Target, a DNA-binding XRE family transcriptional regulator from Paenibacillus: MDKAQKLIVAKRIKEMRNRKGWTQLELAELLEVDRVSVTNYELGRAVPQWGTFVKLAELFNTTTDYLMGSSDDETKKTPDSMENEREFIGKIELTDEELMNQFEIDGRPLTPKEWKKLIELIRLDRRFED

Starting minibinder: SDPFDEALDRLSREMEEELGDRYSPREVDRLFDGLIDFIEEAFPDSDYIEAAFDPDNPEAYEEFMEAMEAFFRAVIRRAR

In silico complex, binder last:
């Protein structure tokens, strides 16, 4: 499976999990895998084994073809799920902007660009090890 | 085992320990998921994440994890 297909798989698993209102840990328990496995699927670092794909399709009431990016048609289930998402308590839900403003080094928040710069500094450090 | 996987396990447990007296387990899980989403959105090219967790360069891993832990700690402090 190539890198582009891994990213499609990752995005679709994340989207379908969010539609169910499940956390990564809850999905991991249903799949009988470690939480880290689900995190890696959704980051595109790992691909589910076929048996796990079959479980995902059953849990999400969709097809393995949709999850793998072979089809844009997710259809296999009834379409009425609009009113069951109130599970999350909004007071701990952080917006993207609030999360960006919460990361602090030396008493000031980091932006996404600063996070990328941190990764680039790690790469610069490797240059000196050569 | 994969050092990135070990770091994710450690951060998850630390969040549960630090926030579990104020938030339900499900609320802590949602916050963790949101932090992962933020990291993914901040680095849309996964090559940066892969480079940071190259097992042949443990110093880059340590620096990235220190920054990630500081990020998670800042969010934890705000959520408390």
């Amino acid at each position: 499976m190539d890198k582009a297909q891994k990213l499609i798989v990752a995005k679709r698993i994340k989207e379908m999990r969010n539609r169910k209102g499940w956390t990564q840990l809850e999905l991991a328990e249903l799949l009988e895998v470690d939480r880290v496995s689900v995190t890696n699927y959704e980051l595109g670092r790992a691909v589910p084994q076929w048996g796990t794909f079959v479980k995902l399709a059953e849990l999400f009431n969709t097809t393995t073809d949709y999850l793998m990016g072979s089809s844009d048609d997710e259809t296999k289930k009834t379409p009425d799920s609009m009113e069951n998402e109130r599970e999350f308590i909004g007071k701990i839900e952080l917006t993207d902007e609030e999360l960006m403003n919460q990361f602090e080094i030396d008493g000031r928040p980091l932006t996404p660009k600063e996070w990328k710069k941190l990764i680039e500094l790690i790469r610069l450090d490797r240059r000196f090890e050569d | 085992s994969d050092p990135f996987d070990e770091a994710l396990d450690r951060l998850s447990r630390e969040m549960e320990e630090e926030l579990g007296d104020r938030y339900s387990p499900r609320e802590v899980d949602r916050l963790f998921d949101g932090l992962i989403d933020f990291i993914e959105e901040a680095f849309p090219d996964s090559d940066y994440i892969e480079a940071a967790f190259d097992p042949d360069n443990p110093e880059a891993y340590e620096e990235f994890m220190e920054a990630m832990e500081a990020f998670f700690r800042a969010v934890i402090r705000r959520a408390r």

The site ran mainly from Lys14 to Arg45 of the target. Its Val36, Thr39 and Leu43 offered a largely nonpolar surface, bordered by the basic Lys14, Arg17, Arg35 and Arg45. The binder covered it with helices 1 and 2, and also touched the target's C-terminal region near Trp115. All structures and binding outcomes described here came from computational prediction, not measurement. Each variant was compared with the template, the best design up to that point.

The variant p.Glu41Tyr/p.Phe64Met left predicted binding essentially unchanged. Binder Tyr41 rested on target Met100, where glutamate had found no steady partner, while Met64 lost a glancing contact with target Trp115. The template stayed.

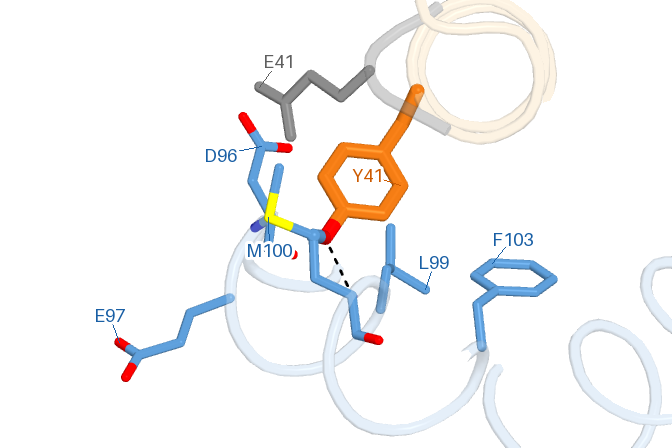
The p.Glu41Tyr change near target Met100, with the old side chain gray, the new one orange and target residues blue. Throughout, dashed lines are the polar contacts of just the one model drawn; the text follows the consensus of the predictions, so the two can differ.

The change p.Ala52Trp was predicted to be tolerated, without benefit, and was not kept. The indole reached target Arg45, which alanine had not, but binder Phe43 and Ala67 left target Trp115 as the pose moved.

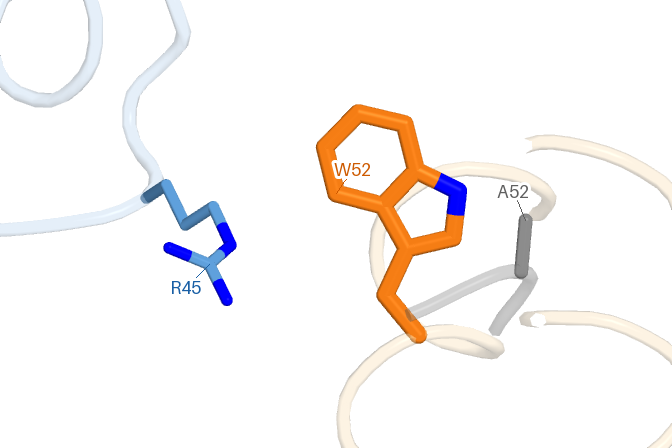
The p.Ala52Trp change beside target Arg45, with the old binder superposed on the new pose.

With p.Pro44Tyr/p.Val75Ile, predicted binding was reduced, and the template stood. Binder Pro44 had made no steady contact and Val75 had only grazed target Leu94 and Leu99. The variant could not be placed reliably, leaving the cause unclear.

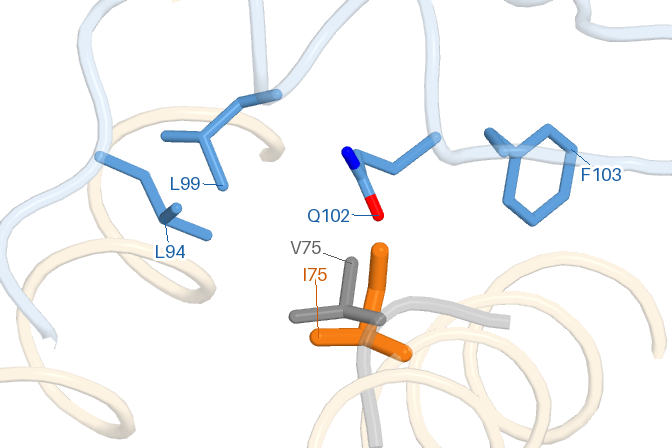
The p.Val75Ile change modelled on the earlier pose, near target Leu94 and Leu99.

For p.Ser46Glu, predicted binding was about the same, so the serine stayed. It had brushed target Lys3, but the glutamate formed no lasting contact despite its complementary charge.

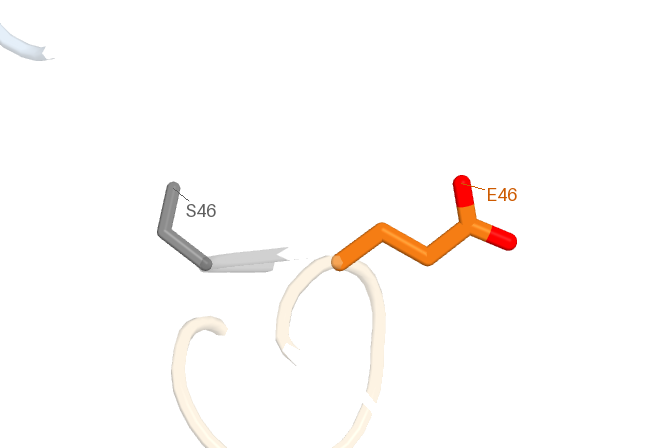
The p.Ser46Glu change, old binder superposed on the new pose, with no target residue close enough to draw.

The change p.Asp29Ala was predicted to be advantageous and entered the template. In binder helix 2, aspartate had lain against target Thr23 and Leu25 and formed a salt bridge with Arg35. Alanine kept only the packing, and the shifted binder left target Trp115. Shielding a carboxylate from water beside a leucine may have cost more than the salt bridge repaid.

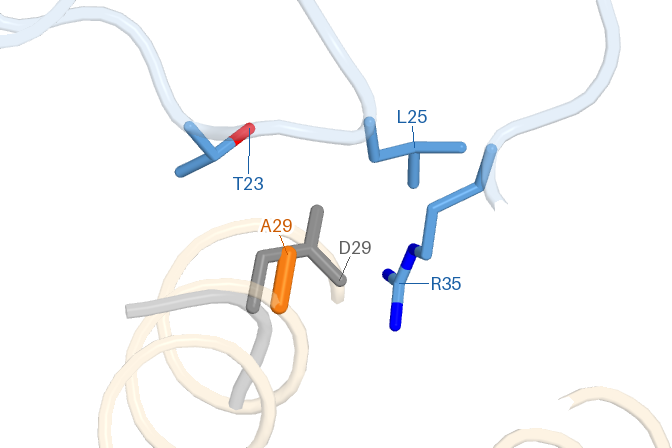
The p.Asp29Ala change among target Thr23, Leu25 and Arg35.

The variant p.Asp9Tyr was a better predicted binder and became the template. In binder helix 1, aspartate had scarcely reached target Val36. Tyrosine packed against Val36 and Asp34 and hydrogen-bonded to the latter. It probably helped by covering more surface and replacing a like charge near that acid with a donor.

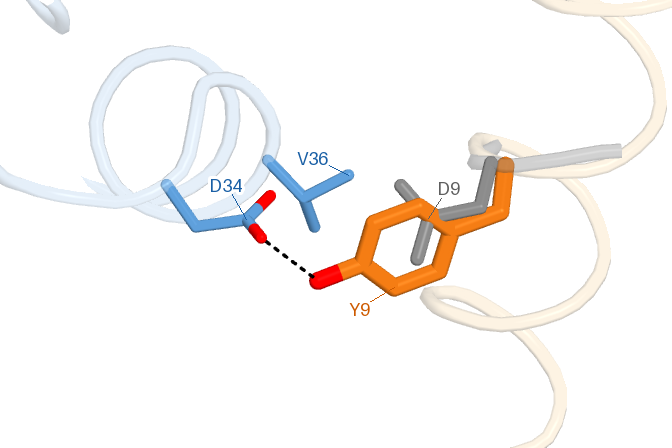
The p.Asp9Tyr change beside target Asp34 and Val36.

The combination p.Asp5Asn/p.Ile36Leu/p.Asp37Glu was predicted to bind far worse and was dropped. All three positions had been engaged: binder Asp5 with target Val36 and Asn40, Ile36 with target Thr39 and Leu43, and Asp37 with target Lys14. No dependable pose emerged to show which of these conservative changes mattered.

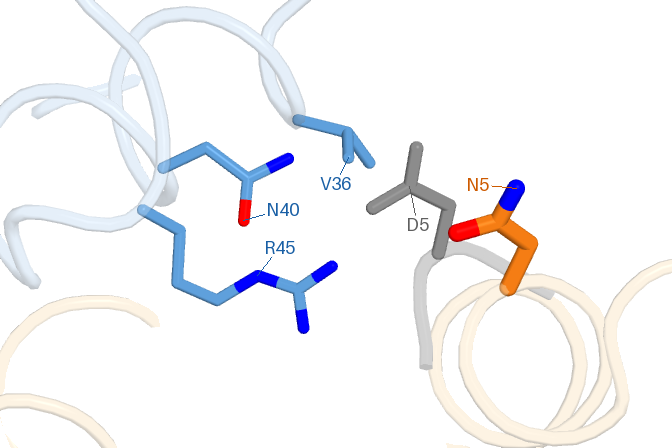
The p.Asp5Asn change modelled on the earlier pose, near target Val36, Asn40 and Arg45.

Predicted binding was improved by p.Asp5Asn/p.Phe32Tyr/p.Glu50Asn, which was carried forward. Binder Asn5 kept the aspartate's contacts and added a hydrogen bond to target Arg45, as did Asn50, where glutamate had been unengaged. Binder Tyr32 still lay against target Arg35, and its hydroxyl allowed a hydrogen bond to Thr39. Any of these bonds could have contributed, and Asn5 now seemed unlikely to explain the preceding loss alone.

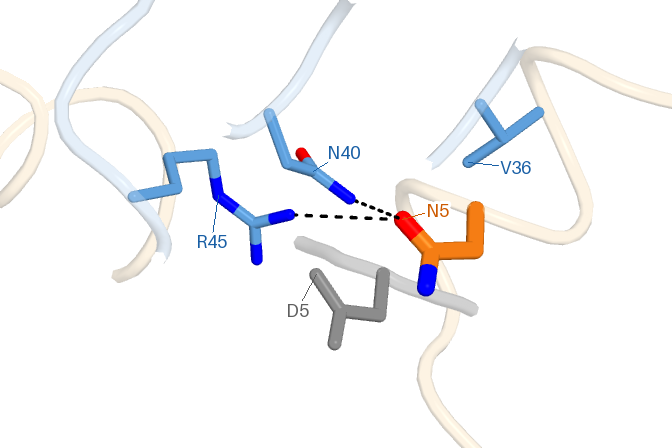
The p.Asp5Asn change among target Val36, Asn40 and Arg45.

The change p.Ile36Phe was predicted to be damaging and was not retained. Like isoleucine, the ring packed on target Thr39 and Leu43, but binder Glu40 lost touch with Leu43 and binder Asn50 lost its bond to target Arg45. The bulkier side chain may have displaced the binder.

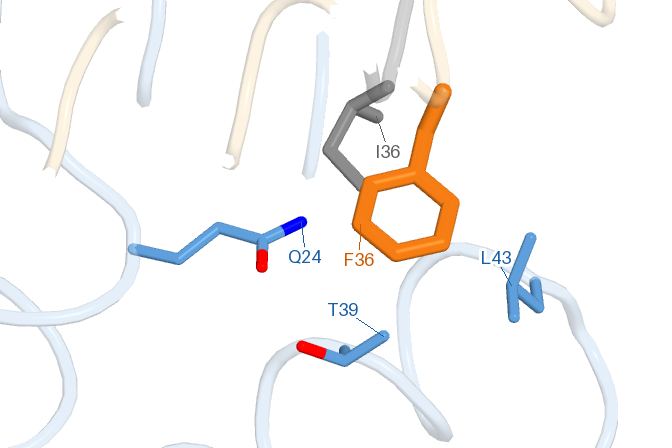
The p.Ile36Phe change near target Thr39 and Leu43, old binder superposed on the new pose.

The variant p.Leu8Lys/p.Tyr32Ser/p.Glu40Lys was a much poorer predicted binder, with no credible pose, and was discarded. It put a charge where binder Leu8 had covered target Val36 and Thr39, removed the ring lying on target Arg35, and reversed the charge paired with target Lys14. Each was a plausible liability.

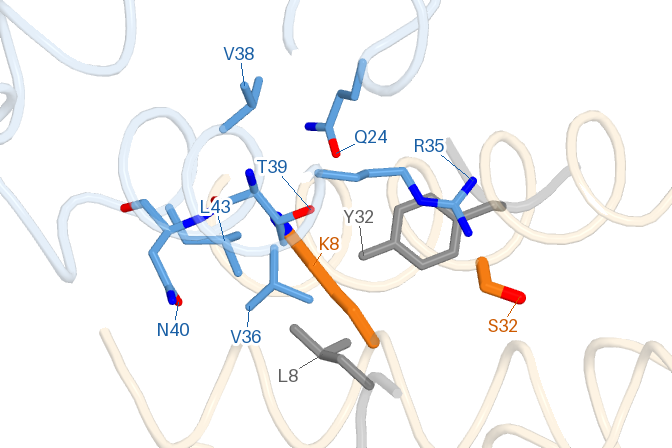
The p.Tyr32Ser and p.Leu8Lys changes modelled on the earlier pose, near target Arg35, Val36 and Thr39.

With p.Tyr32Glu/p.Ile36Leu, predicted binding was greatly reduced, and the template held. Binder Glu32 gained a salt bridge to target Arg35 but lacked tyrosine's bond to Thr39, while binder Leu36 touched target Thr39 and no longer Leu43. Charge pairing apparently could not make up for the lost fit.

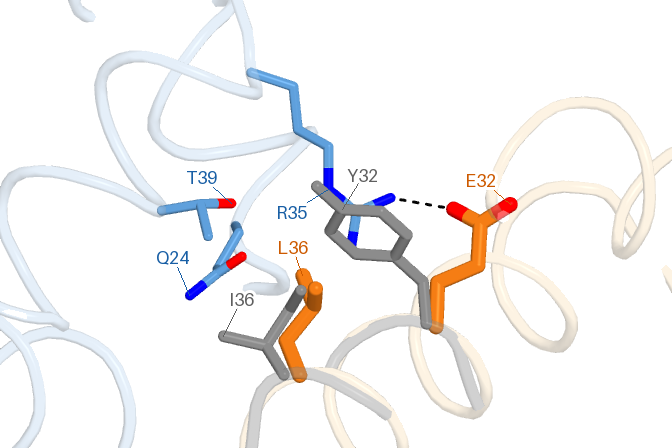
The p.Ile36Leu and p.Tyr32Glu changes near target Arg35 and Thr39, old binder superposed on the new pose.

The variant p.Met15Leu/p.Arg22Lys/p.Phe53Ala was predicted to bind better and became the template. None of these positions in binder helices 1 and 3 held a steady target contact before or after, and binder Asn50 lost its bond to target Arg45. The contacts did not explain the gain.

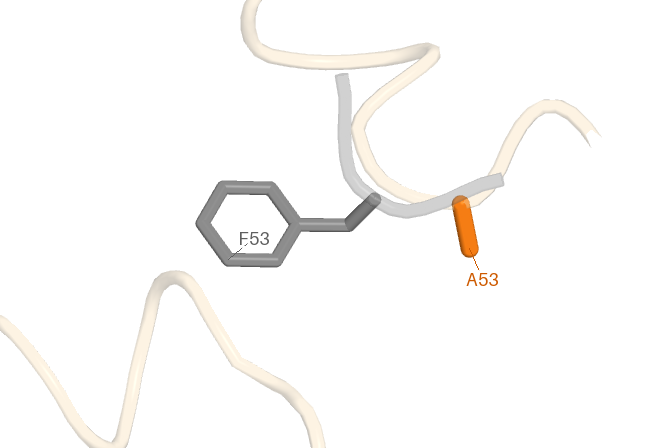
The p.Phe53Ala change, old binder superposed on the new pose, with no target residue close enough to draw.

The set p.Arg26Gln/p.Glu27Lys/p.Glu40Gln was predicted to be severely damaging and was set aside, its pose uncertain. Binder Arg26 had bonded to the backbone of target Gly21 and paired with Glu26. Binder Glu40 had paired with target Lys14, whereas Glu27 had no steady partner. Neutralizing both salt bridges was a likely cause.

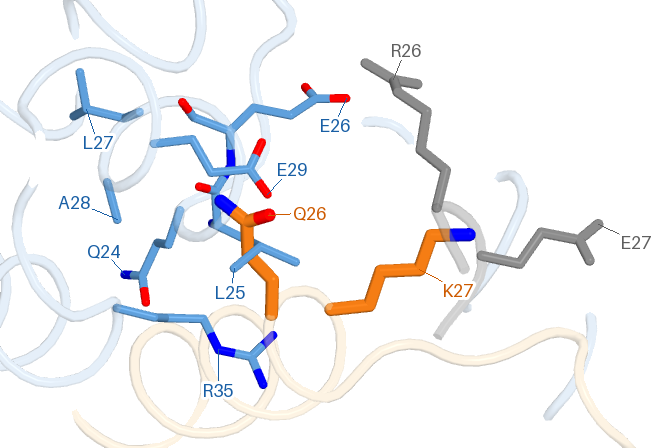
The p.Arg26Gln and p.Glu27Lys changes modelled on the earlier pose, near target Leu25 and Glu26.

For p.Tyr32Gln/p.Ala67Asp, predicted binding was sharply reduced, and neither change was kept. Binder Gln32 packed on and hydrogen-bonded to target Arg35 but lost the link to Thr39. Binder position 67 had no steady contact either way. As with serine and glutamate, the missing ring at position 32 was a suspect, though never tested alone.

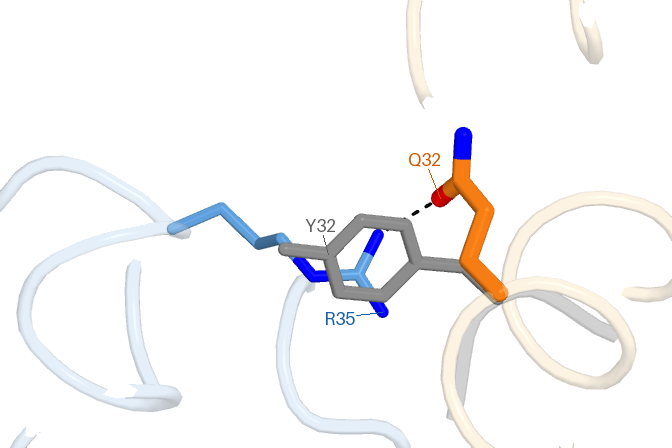
The p.Tyr32Gln change beside target Arg35, old binder superposed on the new pose.

The variant p.Phe4Trp/p.Glu27Pro/p.Ala52Ser was predicted to bind much worse, could not be placed with confidence, and was dropped. Binder Phe4 had rested on target Leu43 and Arg45, while the other two positions lacked steady contacts. Tryptophan may have crowded that spot, or proline may have disrupted helix 2.

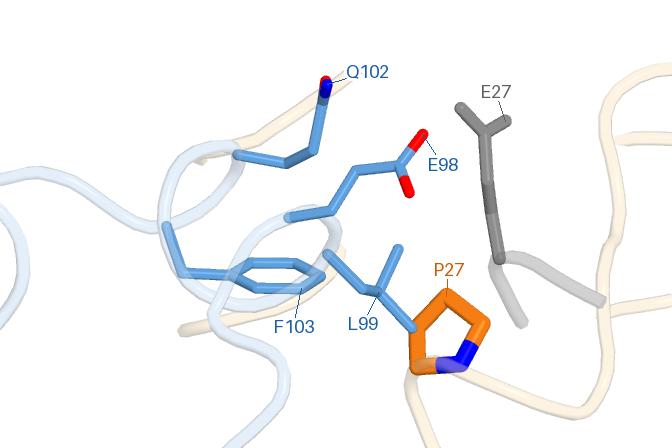
The p.Glu27Pro change modelled on the earlier pose, near target Leu99 and Phe103.

The combination p.Ala29Arg/p.Phe38Leu/p.Ala70Phe was a far poorer predicted binder, without a trustworthy pose, and the template remained. Binder Phe38 had been unengaged and Ala70 had only skimmed target Ile122. Arginine at binder position 29 plausibly crowded target Thr23 and Leu25 and repelled Arg35, though its effect was not isolated.

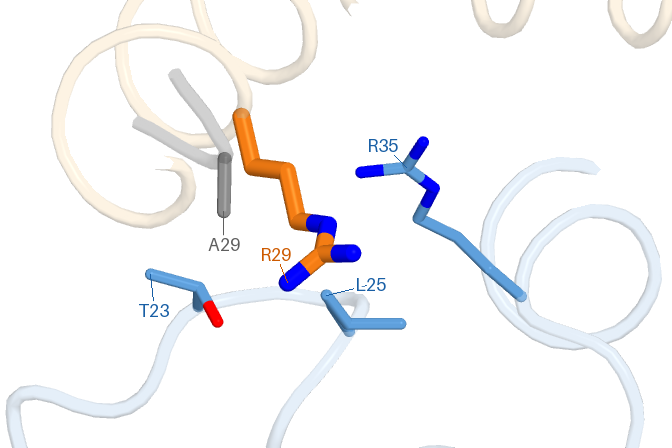
The p.Ala29Arg change modelled on the earlier pose, near target Thr23, Leu25 and Arg35.

On its own, p.Arg26Leu was predicted to be highly damaging and was not adopted. Leucine could supply neither the hydrogen bond to the target Gly21 backbone nor the salt bridge to target Glu26, and no reliable pose remained. Together with the glutamine variant, this suggested that the arginine anchored helix 2.

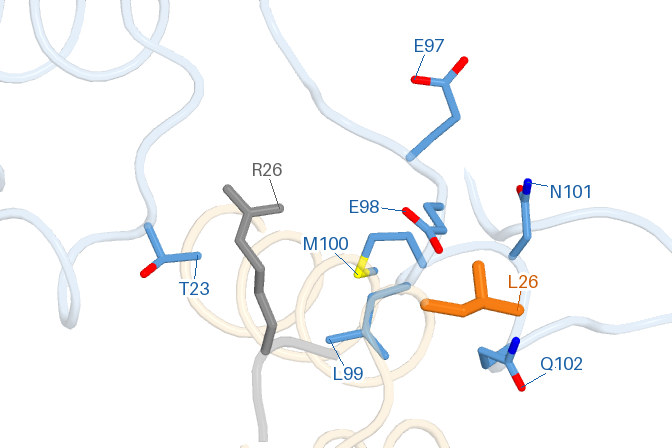
The p.Arg26Leu change modelled on the earlier pose, near target Thr23 and Glu97 to Gln102.

Predicted binding was improved with p.Phe38Glu/p.Ala74Arg, which became the template. Neither position held a steady target contact before or after. As the pose shifted, however, binder Asp45 paired with target Lys3, and binder Ser46 bonded to the target Gly44 backbone and packed on Arg45. The benefit was probably indirect.

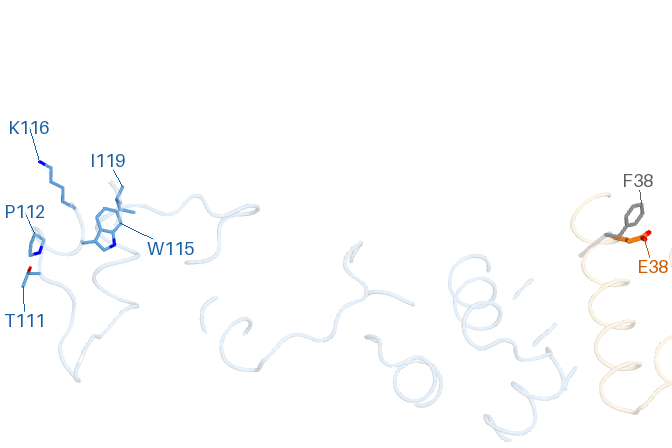
The p.Phe38Glu change near target Pro112, Trp115 and Lys116.

The variant p.Asn5Asp/p.Asp45Glu/p.Asp47Ser was predicted to bind worse and was not kept. Binder Asp5 exchanged the hydrogen bond to target Arg45 for a salt bridge, but positions 45 and 47 both lost their salt bridges to target Lys3. Binder Ser46 also let go of target Gly44 and Arg45. The loosening of this edge may have accounted for the decline.

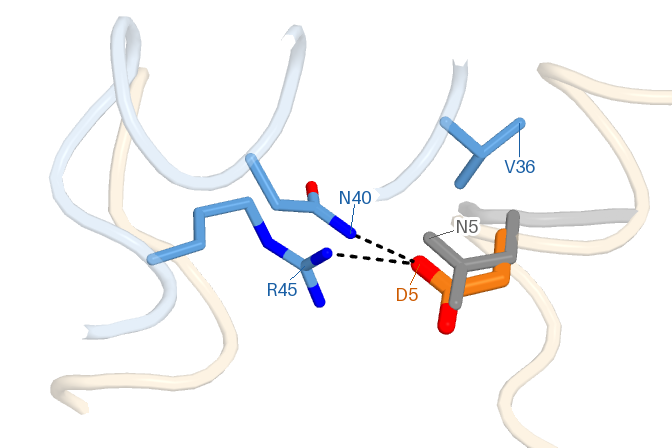
The p.Asn5Asp change among target Val36, Asn40 and Arg45.

The best design overall was the template completed by p.Phe38Glu/p.Ala74Arg, a far better predicted binder than the start, with a confidently modelled interface: SDPFNEALYRLSRELEEELGDKYSPREVARLYDGLIDEIEEAFPDSDYINAAADPDNPEAYEEFMEAMEAFFRRVIRRAR

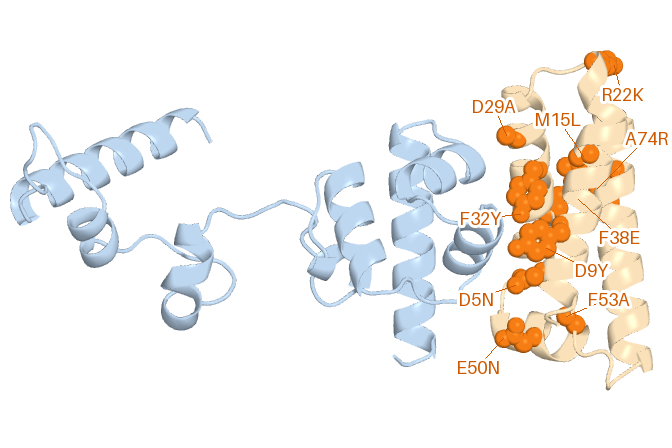
The final complex, target pale blue and binder pale orange, with side chains that differ from the start as orange spheres.

Against this target, the predictions favored a closely fitted nonpolar center, with binder Phe4, Leu8 and Ile36 over target Val36, Thr39 and Leu43. Around it they favored tyrosine at binder position 9 against target Asp34 and Val36, a small neutral residue at 29 against target Thr23 and Leu25, and an aromatic ring at 32 along target Arg35. Polar contacts framed this center: binder Arg26 met target Gly21 and Glu26, Asn5 met target Asn40 and Arg45, and binder acids faced target Arg17 (Asp33), Lys14 (Asp37, Glu40) and Lys3 (Asp45, Asp47).

Single changes argued most directly against losing binder Arg26, enlarging Ile36 or keeping aspartate at 29. Combined changes also cautioned against removing the ring at 32 or the acids facing the target's lysines. Steady contact with the target's C-terminal region appeared dispensable, and an added salt bridge was no guarantee of better predicted binding.